Minibinder design against a transferrin-like protein from Calyptratae

The binder covers a mixed surface on this transferrin-like protein from Calyptratae flies: a short strand with exposed leucines, loops carrying asparagine and arginine, and neighbouring helices rich in arginine. All structures and binding effects here are computed, and none has been tested by experiment.

Target sequence: MLQFIFLLAFTTLAAAQEAVYAPNFHRGAYRLCTYKEVDHEKCLHTVEEAKKNVINLELECVHKNNRSECIEAVRYGSSDLTVLTGHGYREARRERLRPILFAREDNSSLSIAVVPRSITLVDLQEAPIQLNQSNHRAFHAAAYFNLRRGHDICGFMKTSLMPYIRIEDSARYQPQEDEILVCSNLLTAEFEDYQRCNVEAGLQRAIFARQHLHRSDTHRIQQIFQTILEEFNSQSERFNFFGSFSESDNVIFKNNTIGFDLRPTYRNGVNERVFNSLHCNDEHQPHDPRVLE

Starting binder, 84 residues: MSDAEFAEYLEFLFNIVSKGNDDPERKALMREVLRRIMERRRARRRAGLPPDDEEDEAYLRSRGLTEREQDRIRLWIYDPFPDV

At the start, binder Y9, F12 and I16 in helix 1 lie across target L121, Q125, R149 and N185 to L187. In helix 4, binder L75 and W76 meet target R148, and binder D71 pairs with target R273. The binder's tail reaches target R196. Each round is compared with the parent sequence, the best design up to that point.

Round 1 makes Y9F and F12L, and the predicted binding outlook is negative. Binder F9 still touches target L187 but has no hydroxyl, and the hydrogen bond to the target N185 backbone disappears. The smaller binder L12 keeps target Q125 and L186 but loses L121. Either loss could be responsible, and both edits are dropped.

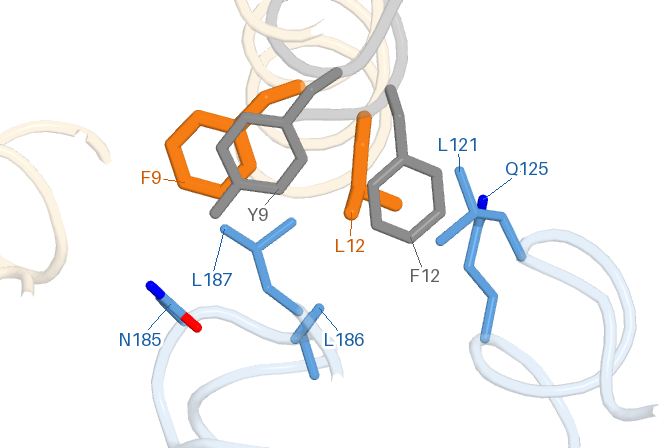
Y9F and F12L near target L121, Q125 and N185 to L187, with old side chains gray, new ones orange and target residues blue. In every panel, a dashed line is a polar contact in that particular model; the description keeps to bonds found in a majority of the models.

Round 2 tests W76F, and with it the target is expected to be held more tightly. At this helix 4 position, phenylalanine stays against target R148 and L186, giving up the tryptophan's N185 contact and its hydrogen bond to the R148 backbone. Lost contacts do not explain a gain, though the smaller ring may fit more easily. W76F joins the parent sequence.

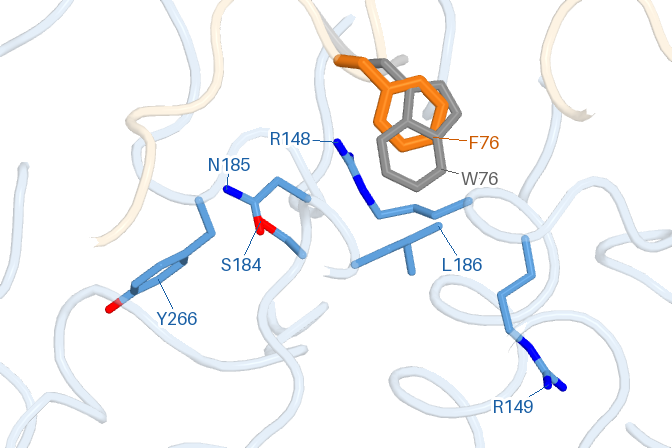
W76F beside target R148, N185 and L186.

Round 3 puts Y78E and F81K in the tail, giving a predicted weaker binder. Binder E78 adds a salt bridge to the tyrosine's contact with target R267. Binder K81 only grazes target R196, where F81 brushed both N185 and R196. Placing lysine near arginine, or removing two aromatic rings, may outweigh the new bridge. Neither edit is kept.

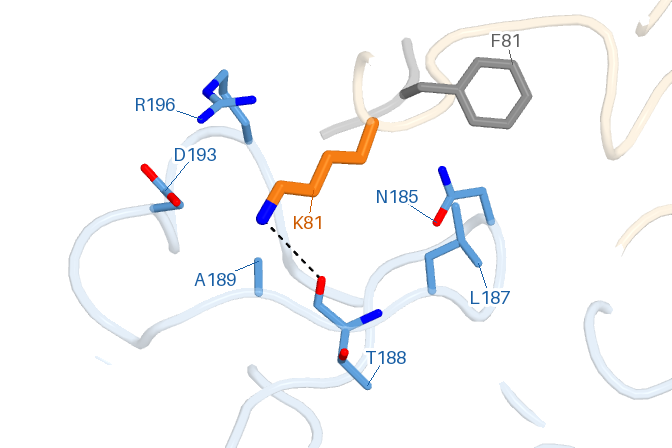
F81K near target N185 and R196.

In round 4, swapping in F81H and D83F leaves a binder predicted to be about as good. Binder H81 adds a faint touch on target C197, and position 83 trades marginal contact with target R196 for marginal contact with N185 and L187. Neither side chain settles onto the surface, which fits the outcome. The parent sequence stands.

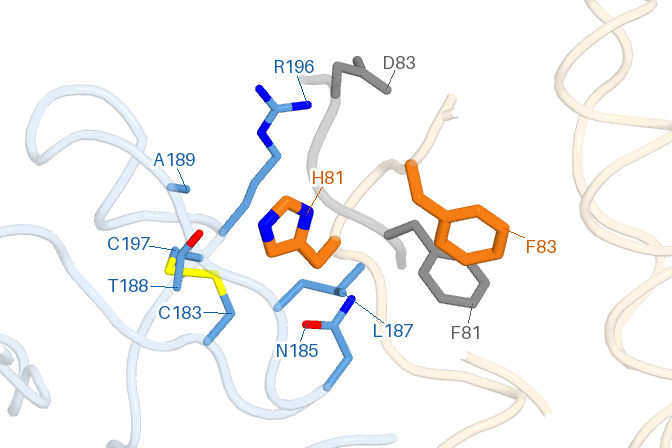
F81H and D83F near target N185, L187, R196 and C197.

Round 5 combines Y9W and F81H, and the modelled grip is tighter than before. Binder W9 can donate a hydrogen bond as tyrosine does, and it keeps the one to the target N185 backbone while lying against N185 and L187. Binder H81 now rests on target C183 and L187 and hydrogen-bonds to the T188 backbone. The pose shifts, bringing binder D53 and E57 in helix 3 onto target Y266. Since F81H was also in the neutral round 4, its value may depend on this pose. The edits are carried forward together, with neither credited alone.

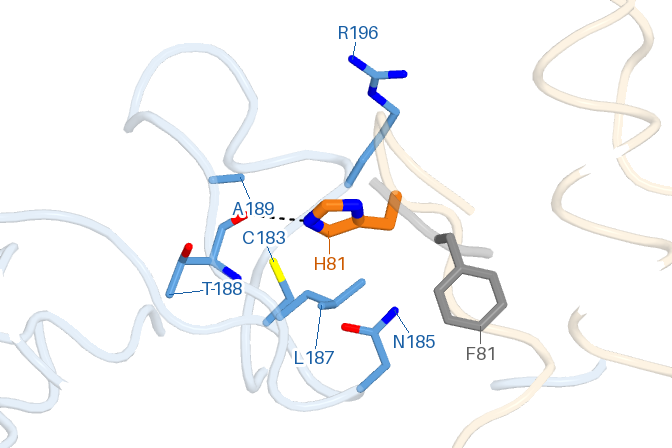
F81H beside target C183, L187 and T188.

For round 6, I16A with R68Y, the predicted outlook is strongly negative. Binder A16 still touches target R149, though with much less nonpolar surface to offer. Binder position 68, in helix 4, has no lasting target contact before or after. Binder E57 leaves target Y266 while other contacts form, so the interface changes do not clearly explain so large a drop. Both edits are discarded.

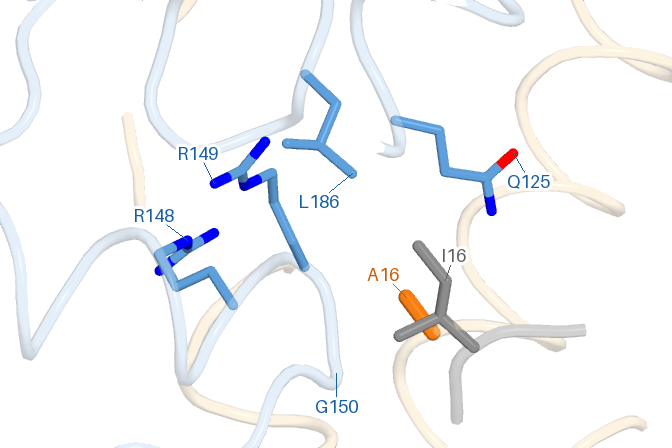
I16A near target Q125, R148 and R149.

Should round 7's K19P and D83F be adopted, the target is predicted to be held far more weakly. Binder K19, in the loop after helix 1, hydrogen-bonds to the target G150 backbone, whereas proline makes no stable contact and constrains the chain. Binder F83 reaches target A189, but neighbouring P82 loses A189 and D193. D83F was tolerated in round 4, on an earlier parent sequence, so proline is the likelier cause. Neither is kept.

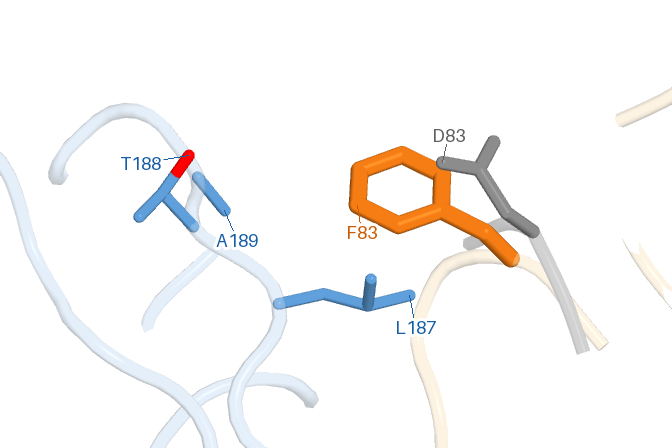
D83F beside target L187, T188 and A189.

Round 8 pairs F12A with K19P, yielding a much weaker binder in the prediction. The hydrogen bond to target G150 goes again, and the pose shifts. Binder position 12 moves from target L121, Q125 and L186 to N185 and L187, while binder I16 slides from target R149 to R148. Helix 1 appears to have slipped from its place. Proline is common to this round and the previous one, though never tested alone. The pair is dropped.

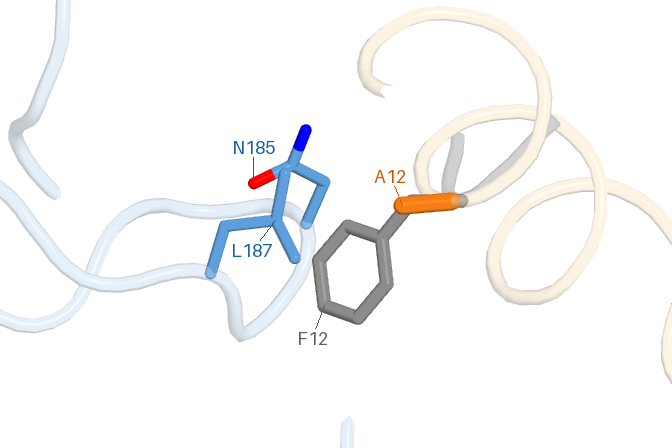
F12A near target N185 and L187, with the old binder laid onto the new pose.

In round 9, L13D and R45G leave a binder expected to be far weaker. Binder L13 in helix 1 only brushes target N185 and L186, and binder R45 in helix 2 sits near the like-charged target R196. After the edits, the binder cannot be placed reliably. A charge replacing leucine and a flexible glycine within a helix could each destabilize the binder itself, outweighing any relief of repulsion. The parent sequence stays.

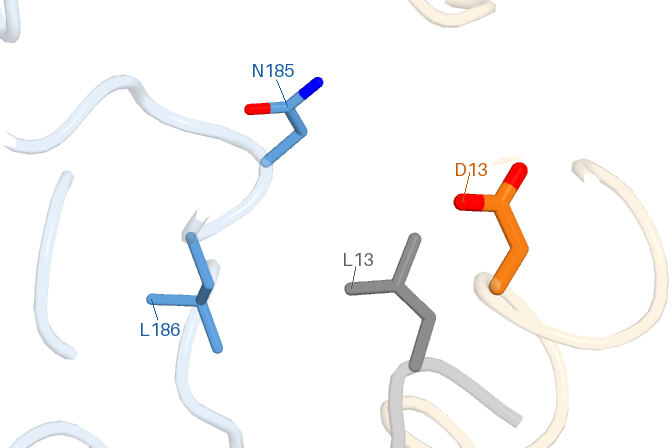
L13D near target N185 and L186.

Round 10 tries I16A alone, and the computed grip is far looser than before. Binder I16 lies against target R149, but with alanine no dependable binding arrangement emerges. This edit is therefore sufficient for a drop like that of round 6. The isoleucine's bulk may support both the contact and the seating of helix 1, and it is retained.

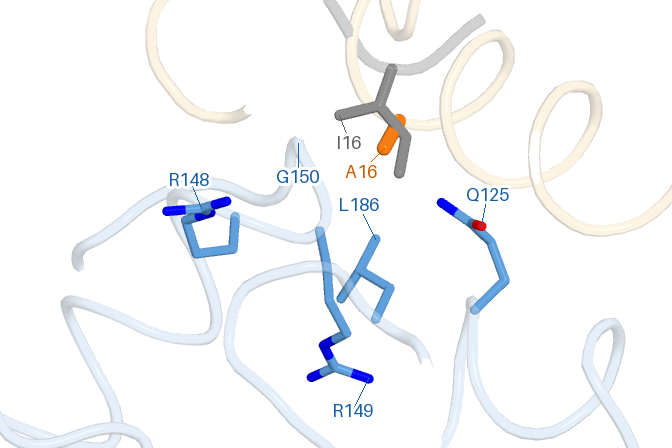
I16A near target R148, R149 and G150.

Round 11 makes I16L and P80M, with a negative predicted outlook. Binder L16 keeps target R149 and adds Q125 and L186. In the tail, binder M80 only skims target R196, on which the proline rested, and binder P82 loses target A189. The binder K19 hydrogen bond also goes. Proline's rigidity may help shape the tail, or leucine may fit less well despite touching more. Neither edit is kept.

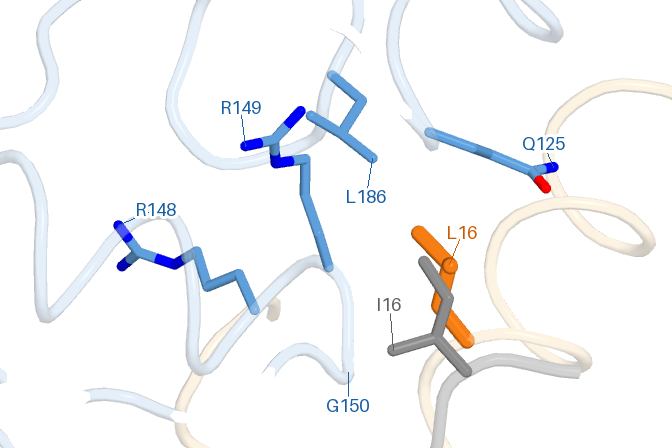
I16L beside target Q125, R149 and L186.

With round 12's A7E and F12A, the target is predicted to be held more tightly. Binder position 7 makes no persistent target contact as either residue, and binder A12 retains only target L121. Binder L75 trades target L147 for Y144, and binder K19 loses its bond to target G150. These contacts do not explain the gain, though alanine favors helices and glutamate may suit an arginine-rich partner. The result suggests that round 8 suffered from proline itself, more than from F12A or the lost bond. Both edits enter the parent sequence.

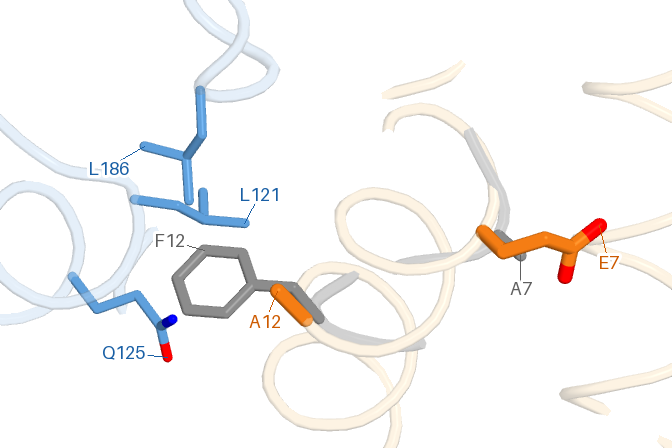
F12A and A7E, with target L121, Q125 and L186.

Round 13's Y78K is modelled as a much weaker binder. In this pose binder Y78 lies against target Y266, while lysine finds no steady partner. Binder D53 and E57 also leave Y266, and the salt bridge from binder D71 to target R273 breaks. Together with round 3, this suggests that the ring serves better here than either charge. Y78 stays.

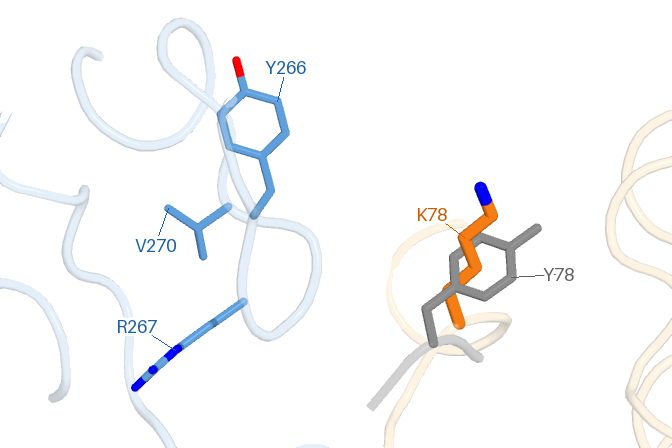
Y78K near target Y266, R267 and V270.

Swapping in D53E in round 14 leaves a far weaker predicted binder. The longer binder side chain forms a salt bridge with target R267 in place of the aspartate's contact with Y266. Binder E57 and Y78 lose Y266 too, and binder R74 loses target V270. One new ion pair apparently cannot repay that lost packing, and the edit is dropped.

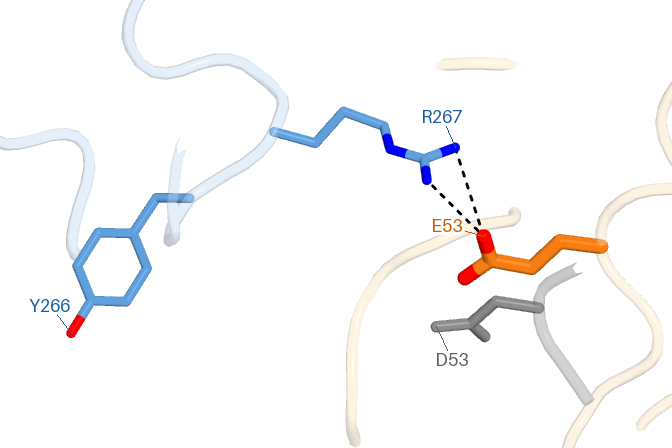
D53E beside target Y266 and R267.

Round 15 tests R74S, and the expected grip is much looser. Binder R74 in helix 4 lies against target V270, close to the like-charged R273. Serine removes that repulsion but makes no lasting contact, and binder D53, E57 and Y78 all leave target Y266. The arginine's long nonpolar stem probably helps hold this patch together, so it stays.

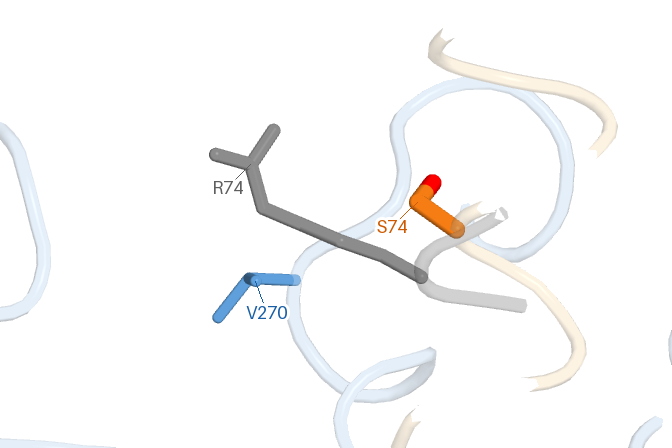
R74S near target V270.

The best design overall is the one from round 12, carrying A7E, Y9W, F12A, W76F and F81H. It is predicted to bind far better than the start, with a confidently modelled interface.

Final binder: MSDAEFEEWLEALFNIVSKGNDDPERKALMREVLRRIMERRRARRRAGLPPDDEEDEAYLRSRGLTEREQDRIRLFIYDPHPDV

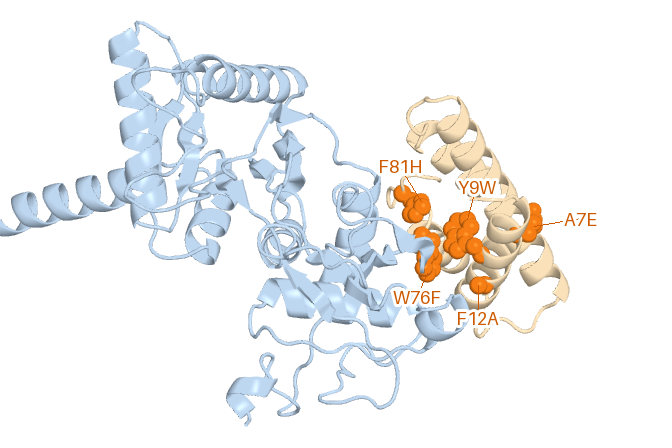
The whole final complex, with the target pale blue, the binder pale orange and side chains that differ from the start as orange spheres.

Against target N185 and the adjoining strand, the predictions favor aromatic side chains that can hydrogen-bond to backbone, as binder W9 and H81 do. At target R148 they prefer phenylalanine to tryptophan in binder position 76, and at target R149 they favor a bulky aliphatic residue such as binder I16. Binder position 12 can be small, at least alongside E7.

Around target Y266 and V270, they favor the short D53, the aromatic Y78 and the long R74 of the binder. The favored design also pairs binder E67 and D71 with target R273, and binder D79 with target R148 and R267, while binder P80 and P82 rest on target R196. The predictions argue against trading Y266 packing for a salt bridge, shrinking binder position 16 to alanine, or putting lysine at 78. On evidence from paired edits only, they also disfavor proline at binder position 19 and the combination of L13D with R45G.